# A nanobody on the alanine-rich helix of a bacterial thioesterase

The target is a PaaI family thioesterase from Bacteria, possibly one domain of a longer protein. The surface covered by the binder, a nanobody, is mostly greasy and finely textured. One helix offers S15, L16, A19, A23, Y26 and L27. Beside it, a strand contributes V4, G5, G6 and L8, followed by H9 in a loop. Polar opportunities are fewer: the side chains of S15 and H9, and exposed backbone such as that of T35.

Everything here, structures and outcomes alike, was computed; nothing was measured in the laboratory.

Target sequence: MCTVGGALHGGALMSLADAAGAACAYLNLPPGGSTSTIESKTNFFRAVRGGTVHATSRPLHVGRTLVVVQTDLHDDEHRLVAQTTQTQAVRPPS

Starting nanobody: QVQLVESGGGLVQPGRSLRLSCAASGYDFRRFAEAWYRQAPGKQRELVASIFSKGITDYADSVKGRFTISRDNGKNTVYLQMNSLKPEDTAVYYCNVLGTDYWGQGTQVTVSS

Here is the predicted structure of the unmutated complex.
């Protein structure tokens, strides 16, 4: 499980989810590999009214050509405010 | 391997400026987000500013308008320009690859009259 410190306002939620998911996918690759996002979907559950949003990412699937990552976004009261699922294409080194 | 090395900290008087640098290596710098955190004595580490791969920035309310995060993809470096420093800004400042457990060793910033 990959954990990311957060965005500081609601406008950065998508950026935070994208960064957390990409980092999580990267950490599940062999050295030198890379990914690019094929698809990303975010569900918004609650408005963010202040404080910090914390992202937690985990791989749902790690394959030779695809990685699927889920990122959960929580506020300072530990409430789920958004969830993003991303499919990342794997590009091997060389 | 991922390395982050902070520099630019020091002792300054209130109202003065400092510029922190974080030199990064060992990963595809331009594709990731970077953040500055700080930790004052006896307090939890707190997020100060973030810069995302597409250039979007985000700031804690306590530093907004005074601090500017930026990055130079040619030098694999993230900067934090800290203006109008206050005693409350005294902390060890850490660079982090957002979404990971990769941290620098920190650089001390002390703001004191």
């Amino acid at each position: 499980m990959c954990t990311v410190g957060g965005a500081l306002h609601g406008g950065a939620l998508m950026s935070l989810a994208d960064a957390a998911g990409a980092a999580c996918a990267y950490l599940n690759l062999p050295p030198g590999g890379s990914t690019s996002t094929i698809e990303s979907k975010t569900n918004f559950f609650r408005a963010v009214r202040g404080g910090t949003v914390h992202a937690t990412s985990r791989p749902l699937h790690v394959g030779r050509t695809l990685v699927v990552v889920q990122t959960d976004l929580h506020d300072d009261e530990h409430r789920l405010v958004a969830q993003t699922t991303q499919t990342q294409a794997v590009r091997p080194p060389s | 391997q991922v390395q982050l090395v902070e520099s630019g900290g020091g002792l300054v008087q209130p109202g003065r400026s400092l510029r922190l640098s974080c030199a990064a290596s060992g990963y595809d710098f331009r594709r990731f987000a970077e953040a500055w955190y700080r930790q004052a004595p006896g307090k939890q580490r707190e997020l100060v500013a973030s810069i995302f791969s597409k250039g979007i920035t985000d700031y804690a309310d306590s530093v907004k308008g005074r601090f500017t995060i930026s990055r130079d993809n040619g030098k694999n470096t993230v900067y934090l320009q800290m203006n109008s420093l206050k005693p409350e800004d005294t902390a060890v400042y850490y660079c982090n690859v957002l979404g990971t457990d990769y941290w620098g060793q920190g650089t001390q910033v002390t703001v004191s009259s």

Residues are numbered sequentially along each chain, not by an antibody scheme.

In the starting model, the binder's F32 (CDR1) packed on the target's A23 and Y26, F52 (CDR2) on S15, L16 and A19, and L98 (CDR3) on V4 and L16. T100 and Y102 (CDR3) lay against L27. Framework L47 packed on G6. The side chain of R31 (CDR1) hydrogen-bonded to the backbone of T35, framework Y37 did the same with the backbone of G5, and D58 (CDR2) packed on L8, H9 and A12 while hydrogen-bonding to H9.

## Step 1: F52→Y, I56→Y and L98→R

These edits changed two CDR2 residues and one in CDR3. Together they made the design far less likely to bind, by the model, and the start remained the best design so far. F52 and L98 had both packed on the target's L16, while I56 had only grazed S15. No reliable placement emerged for the variant. A likely contributor is the positive charge of R98, poorly suited to the greasy spot L98 had filled, though the edits were not separated.

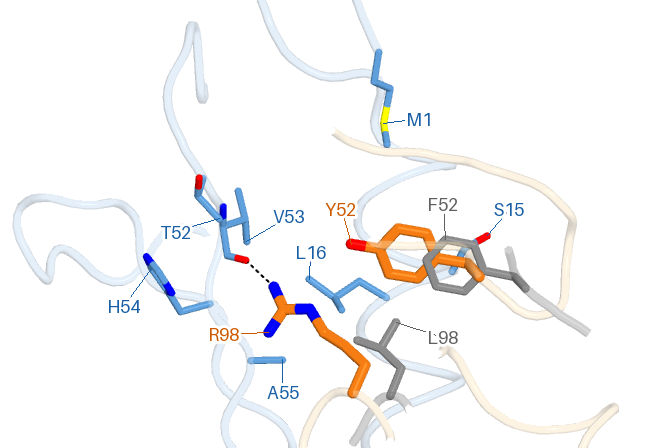
L98→R and F52→Y, with the target's S15, L16 and A55 among the residues drawn. Dashes in these pictures mark polar contacts in a single prediction; the text counts only contacts that most of the models share.

## Step 2: A33→Y

This CDR1 edit replaced a small side chain with a large aromatic one. It was predicted to improve binding, and Y33 was carried forward. The contacts do not explain why. A33 had only brushed the target's A19, and Y33 made no lasting contact of its own. Meanwhile, F52 lost its packing on A19 and L98 its packing on V4.

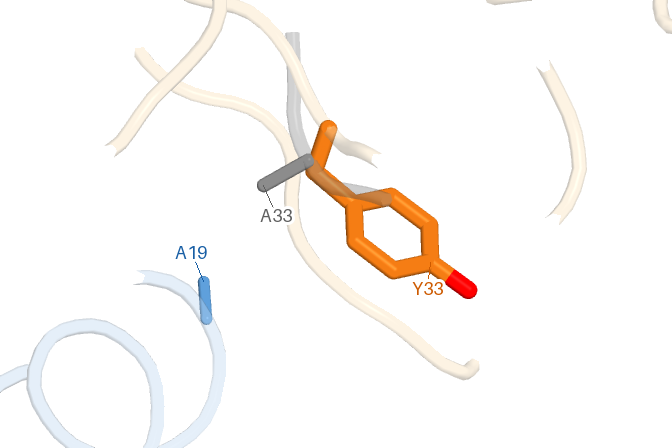
A33→Y, beside the target's A19.

## Step 3: G99→F

This edit put a large aromatic ring in CDR3 where there had been no side chain. By the model, the variant was far less likely to bind, so G99 stayed. G99 had lain lightly against the target's C2, T3, A20 and A23. With F99, the prediction gave no dependable arrangement of the two proteins. Perhaps the ring was simply too bulky for the space available in this design.

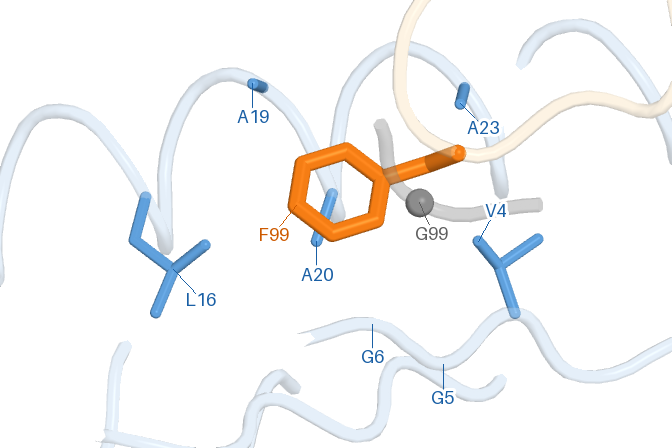
G99→F, with the target's V4, L16, A19, A20 and A23 among the residues drawn.

## Step 4: D58→F

Here an acidic CDR2 residue became an aromatic one. The edit was predicted to weaken binding greatly, and D58 was kept. In the best design so far, its side chain hydrogen-bonded to the backbone of the target's L8 and to H9, and packed on L8, H9 and A12. The model could not place the variant with any confidence. Phenylalanine's side chain cannot form such hydrogen bonds, which may account for the loss.

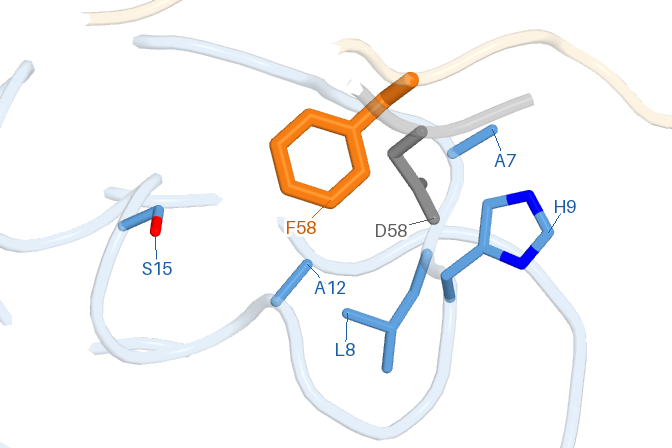
D58→F, with the target's L8, H9 and A12 among the residues drawn.

## Step 5: D58→F and G99→F

This step joined the two preceding edits, one in CDR2 and one in CDR3. The pair was far less likely to bind, by the model, and neither edit was kept. Again D58's hydrogen bonds to L8 and H9 were at stake, along with G99's light touch on A20 and A23, and again no trustworthy pose resulted. The two aromatic residues evidently did not rescue each other, as might be expected if each brought its own problem.

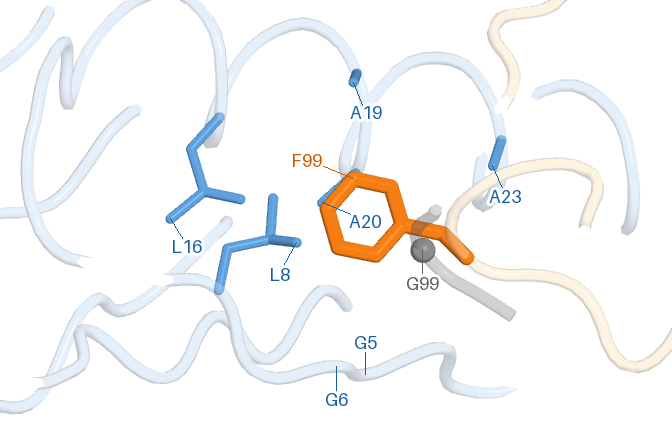
G99→F from the paired variant, with the target's L8, L16, A19, A20 and A23 among the residues drawn.

## Step 6: D58→L

The same CDR2 position now received a greasy side chain without a ring. Binding was predicted to be severely impaired, and D58 stayed in place. Leucine could in principle still pack on the target's L8 and A12, but it cannot replace hydrogen bonds to L8's backbone and H9. The variant had no settled position on the target. Since F58 and L58 each failed alone, the lost polarity is a more plausible cause than the shape of either replacement.

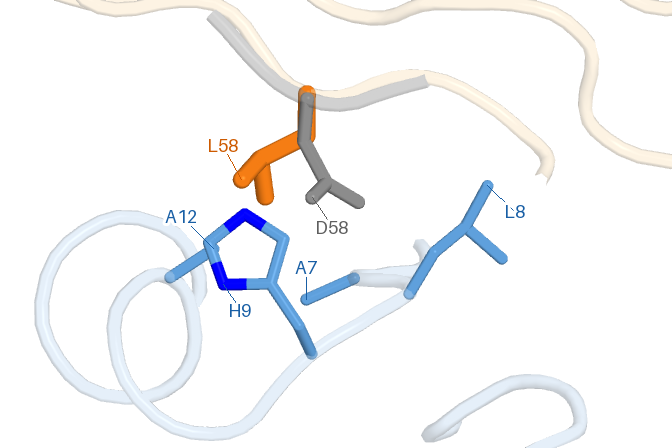
D58→L, with the variant laid onto the earlier design's pose, near the target's A7, L8, H9 and A12.

## Step 7: F32→D and T57→S

One edit put an acid in CDR1; the other made a small change in CDR2. The combination was predicted to weaken binding by a large margin, and was not carried forward. F32 had packed on the target's A23 and Y26, whereas T57 had no lasting contact. The model lost its hold on the complex. A charged aspartate is a poor substitute for a greasy ring against A23, probably the larger problem here, although T57→S was not tested alone.

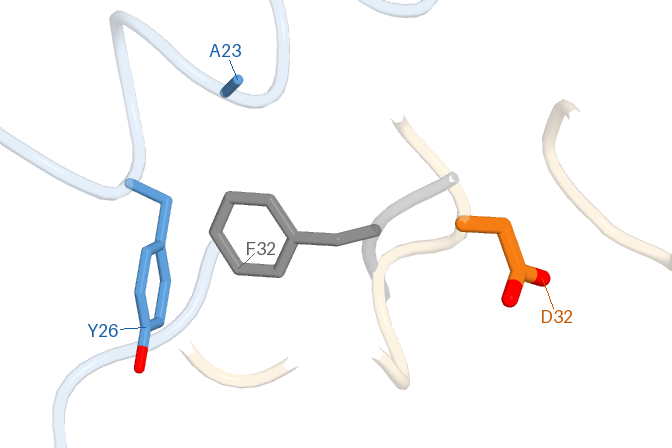
F32→D, beside the target's A23 and Y26.

## Step 8: F32→L and G99→F

These edits changed CDR1 and CDR3 together. The pair was more likely to bind, by the model, and both edits were carried forward. L32 packed on the target's A22, A23 and Y26, and F99 on V4, L16, A19, A20 and A55. The binder also shifted: Y27 now met Y26, and Y33 and F52 met A19, while L47 lost G6 and L8, and D58 lost its hydrogen bond to L8's backbone. G99→F had failed without F32→L, so the smaller leucine may have helped make room for the new ring.

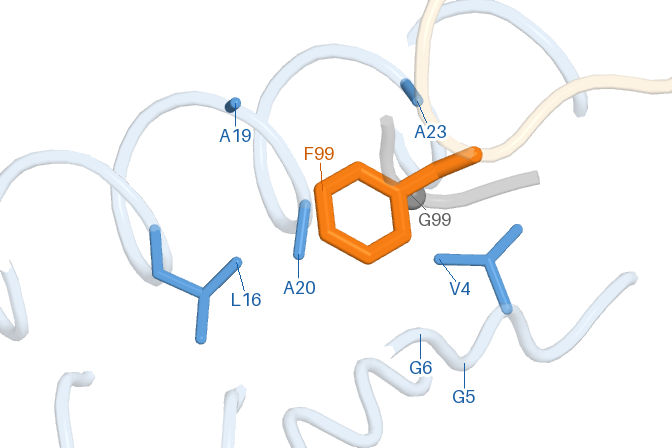
G99→F, with the target's V4, L16, A19, A20 and A23 among the residues drawn.

## Step 9: L32→F, D58→L and T100→P

This set touched all three CDRs and restored the original phenylalanine at position 32. It was predicted to impair binding severely, and the best design so far was unchanged. L32 had packed on the target's A22, A23 and Y26; T100 had made slight contact with A23 and L27; D58 no longer had a lasting contact. The variant yielded no credible pose. Bulky F32 may have fitted badly beside F99, but the other two edits could equally have contributed.

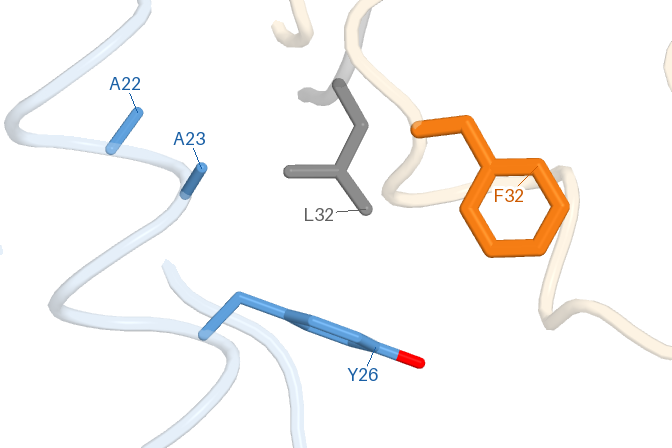
L32→F, beside the target's A22, A23 and Y26.

## Step 10: S50→Y and Y102→N

A CDR2 serine became tyrosine, and a CDR3 tyrosine became asparagine. By the model, the result was far less likely to bind, and both original residues stayed. S50 had no lasting contact, whereas Y102 packed on the target's Y26 and L27. Neither new residue could be placed reliably. Asparagine lacks the ring that had covered Y26 and L27, one possible reason, but the bulk added at position 50 cannot be excluded.

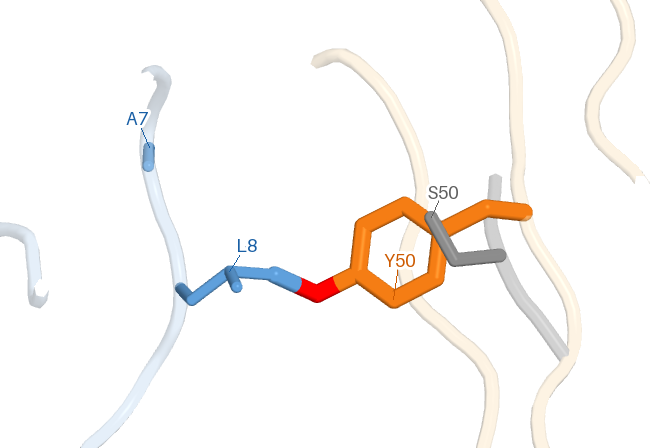
S50→Y, near the target's A7 and L8.

## Step 11: R31→K, D58→T and F99→I

These edits fell in CDR1, CDR2 and CDR3. Together they were predicted to weaken binding, plainly but not drastically, and none was kept. R31 had hydrogen-bonded to T35's backbone, T37 and Q88 of the target; K31 held nothing steadily. T58 did gain a hydrogen bond to L8's backbone. I99 packed only on L27, giving up the wide contact F99 had made from V4 to A55. Isoleucine's smaller, ringless side chain may cover this surface less well, though the binder also shifted and the edits' effects cannot be separated.

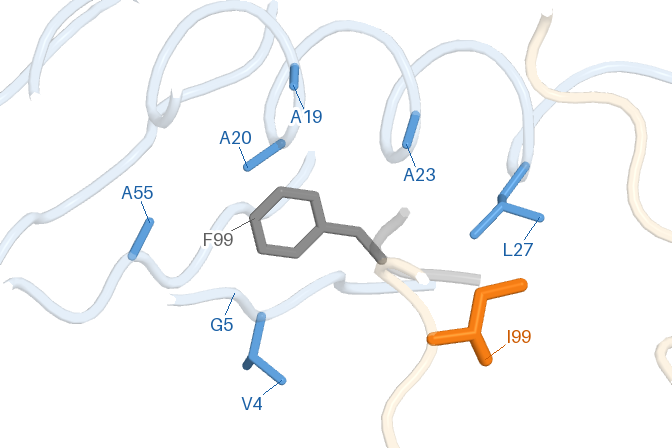
F99→I, with the target's V4, A19, A20, L27 and A55 among the residues drawn.

## Step 12: L32→F and K54→D

Phenylalanine returned to CDR1 while a CDR2 lysine became aspartate. The pair was predicted to weaken binding sharply, and L32 and K54 remained. L32 had packed on the target's A22, A23 and Y26; K54 had no lasting contact. No convincing complex was found. As before, crowding between F32 and F99 is a reasonable suspicion, but the charge reversal at position 54 came with it.

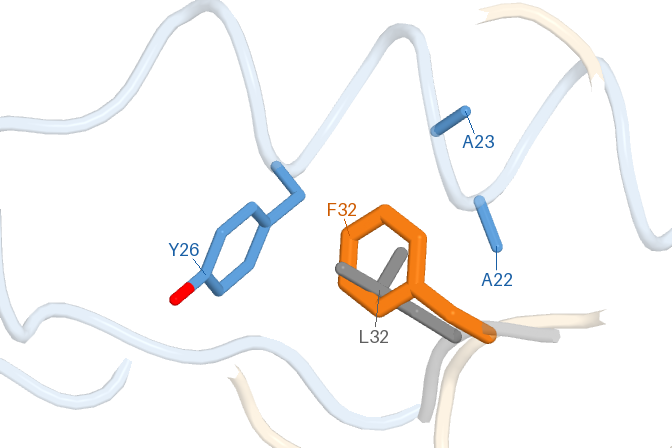
L32→F, beside the target's A22, A23 and Y26.

## Step 13: R31→S, E34→H and I56→V

Two CDR1 edits were combined with a slight trimming in CDR2. The set was predicted to strengthen binding, and all three edits were carried forward. S31 kept a hydrogen bond to the backbone of the target's T35 and packed on Y26, but gave up R31's bonds to T37 and Q88. H34, like E34, had no lasting contact, and V56 touched S15 more lightly than I56 had. Nearby, D28's backbone hydrogen-bonded to Y26. Serine is small yet polar, which may suit this spot, but the gain belongs to the set.

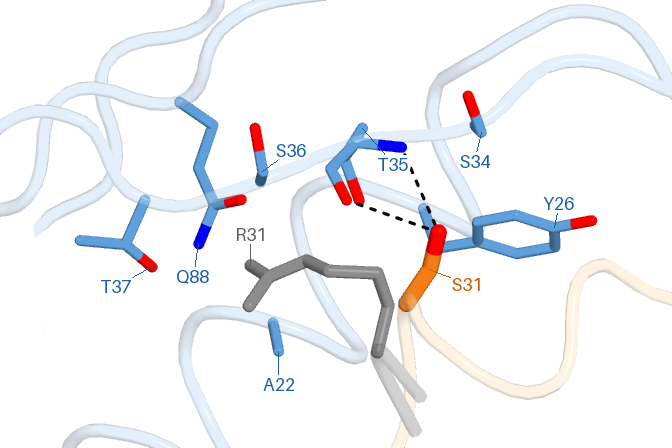
R31→S, with the target's Y26, T35, T37 and Q88 among the residues drawn.

## Step 14: Y33→Q, S53→G and F99→W

One residue in each CDR was replaced. The variant was far less likely to bind, by the model, and the best design so far stood. Y33 had packed on the target's D18, A19 and A22, S53 had hydrogen-bonded to D18, and F99 had covered G5, G6, L16, A19, A20 and A55. None of this could be recovered in a dependable pose. Glycine has no side chain with which to replace S53's hydrogen bond, perhaps one part of a shared failure.

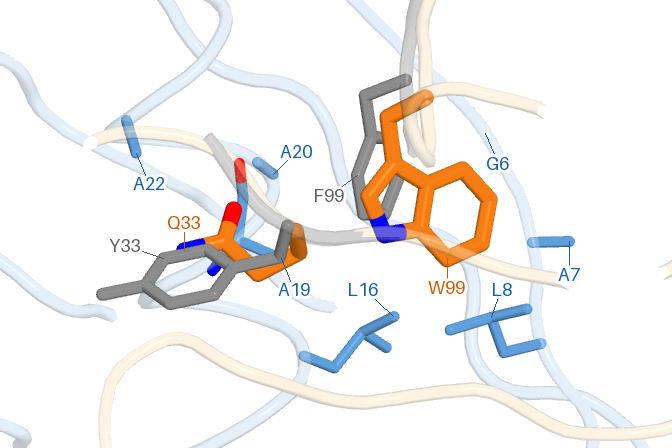
F99→W and Y33→Q, with the variant laid onto the earlier design's pose, near the target's L16, A19, A20 and A22.

## Step 15: D28→Q and L98→Q

Both edits, one in CDR1 and one in CDR3, introduced glutamine. They were predicted to impair binding severely, and were dropped. D28 had packed on the target's Y26 and S34, with a backbone hydrogen bond to Y26; Q28 merely skimmed S34. L98 had packed on L8, while Q98 scarcely met V4. S31 also lost its packing on Y26, though F52 gained L16. Polar glutamine is probably a weaker partner than leucine for greasy L8, but D28→Q may have mattered as much.

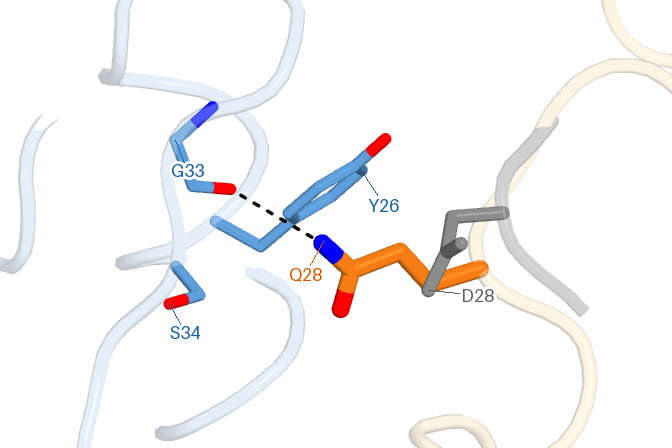
D28→Q, with the old binder laid onto the new pose, near the target's Y26, G33 and S34.

## Step 16: S31→R, Y33→A and V56→I

These edits restored the starting residues at three positions in CDR1 and CDR2. The set was predicted to weaken binding, and S31, Y33 and V56 stayed. R31 formed a salt bridge with the target's D18 and hydrogen bonds to T35's backbone, T37 and Q88. A33, however, only grazed A19, where Y33 had packed on D18, A19 and A22. I56 touched S15 as lightly as V56 had. The extra polar contacts evidently did not offset the total cost, perhaps because alanine is too small to cover what tyrosine had.

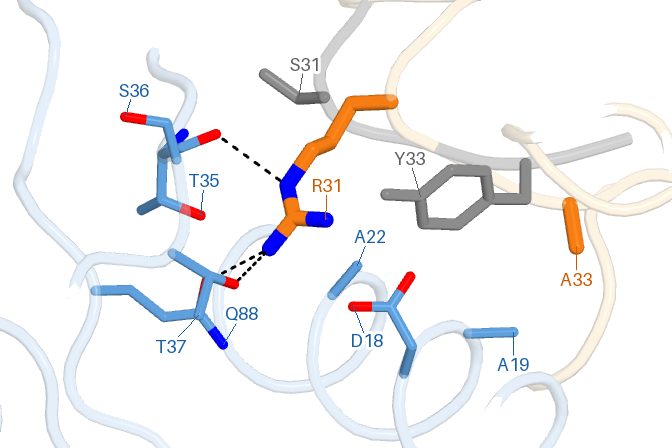
S31→R and Y33→A, with the target's D18, A19, A22, T37 and Q88 among the residues drawn.

## Step 17: Y33→A

This time the CDR1 tyrosine was reduced to alanine alone. The variant was far less likely to bind, by the model, so Y33 remained. Packing on the target's D18, A19 and A22 shrank to a faint touch on A19. D28 and S31 also lost their contacts with Y26, while L32 gained A22 and Y102 gained Y26. The missing bulk is the simplest explanation. The loss was larger than in the preceding step, which suggests that R31, I56 or both had softened it there.

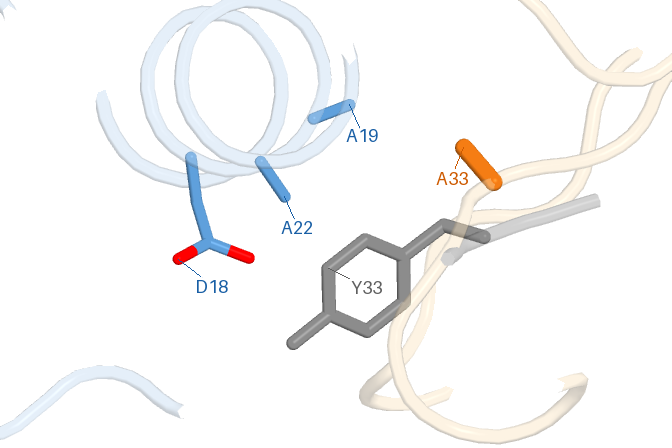
Y33→A, beside the target's D18, A19 and A22.

## Step 18: Y27→F

This CDR1 edit removed a hydroxyl group and kept the ring. It was predicted to weaken binding, and Y27 was retained. Both versions packed on the target's Y26, and no hydrogen bond from Y27 had been seen, so the contacts leave the result unexplained.

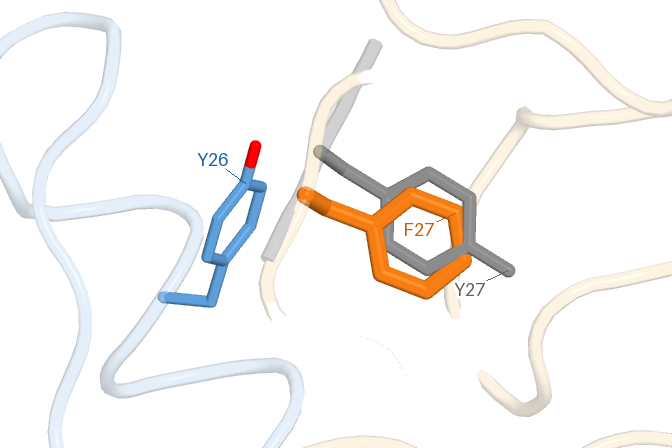
Y27→F, beside the target's Y26.

## Step 19: L32→V, Y33→F and T100→H

Two neighboring CDR1 residues and one in CDR3 were changed. The trio was predicted to weaken binding by a wide margin, and none was adopted. L32 had packed on the target's A23 and Y26, and Y33 on D18, A19 and A22, while T100 had just reached A23 and L27. The variant found no stable footing in the model. Valine may be too short to pack as leucine did, but nothing here separates the three effects.

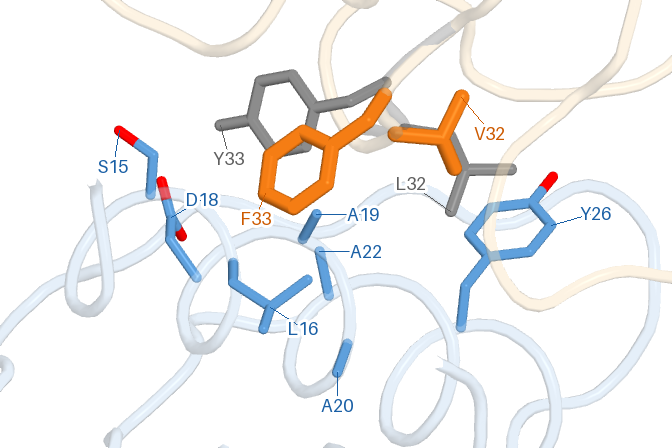
Y33→F and L32→V, with the variant laid onto the earlier design's pose, near the target's D18, A19, A22 and Y26.

## The best design overall

The design from step 13 finished as the best. It combines R31→S, F32→L, A33→Y, E34→H, I56→V and G99→F, and is far more likely to bind than the start, by the model, with a confidently predicted interface.

Final design: QVQLVESGGGLVQPGRSLRLSCAASGYDFRSLYHAWYRQAPGKQRELVASIFSKGVTDYADSVKGRFTISRDNGKNTVYLQMNSLKPEDTAVYYCNVLFTDYWGQGTQVTVSS

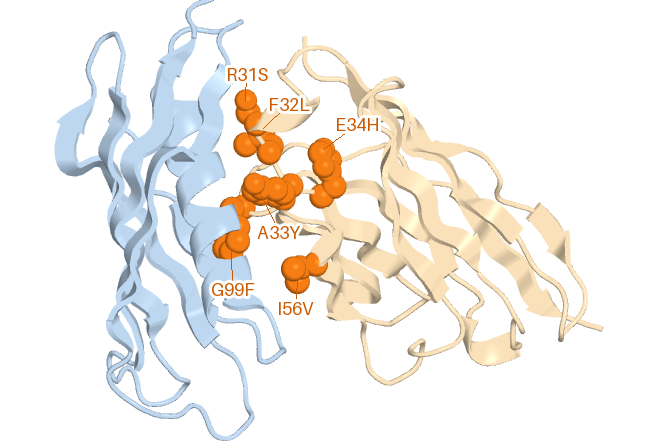
The whole final complex, with the target in pale blue, the binder in pale orange, and side chains that differ from the start as orange spheres.

## What this target wants from a binder

The predictions favor broad, greasy contact with the small residues of the target's helix, framed by a few polar contacts. F99 is central, spanning G5, G6, L16, A19, A20 and A55. It succeeded only after arriving with L32, so the two positions are best designed together. Isoleucine and tryptophan at 99 appeared only in losing combinations.

Position 33 favors tyrosine: adding it helped, and removing it alone from the later design was very costly. At 32, leucine suits the design containing F99, while the acid and valine came only in losing sets. At 27, tyrosine is preferred to phenylalanine, for reasons the contacts do not show. F52 and L98 supply further greasy contact; polar replacements at 98 fared badly, though always in company.

Among polar positions, a small serine at 31 can reach T35's backbone, and S53 can reach D18. Position 58 favors aspartate over phenylalanine or leucine, each of which failed alone in an earlier design; D58 has no lasting contact in the final model, so its role there is less certain.

The predictions advise against charge in the greasy center, greasy replacements at 58, and added bulk without room for it. They also caution against counting contacts: R31's salt bridge and extra hydrogen bonds came in a set that lost.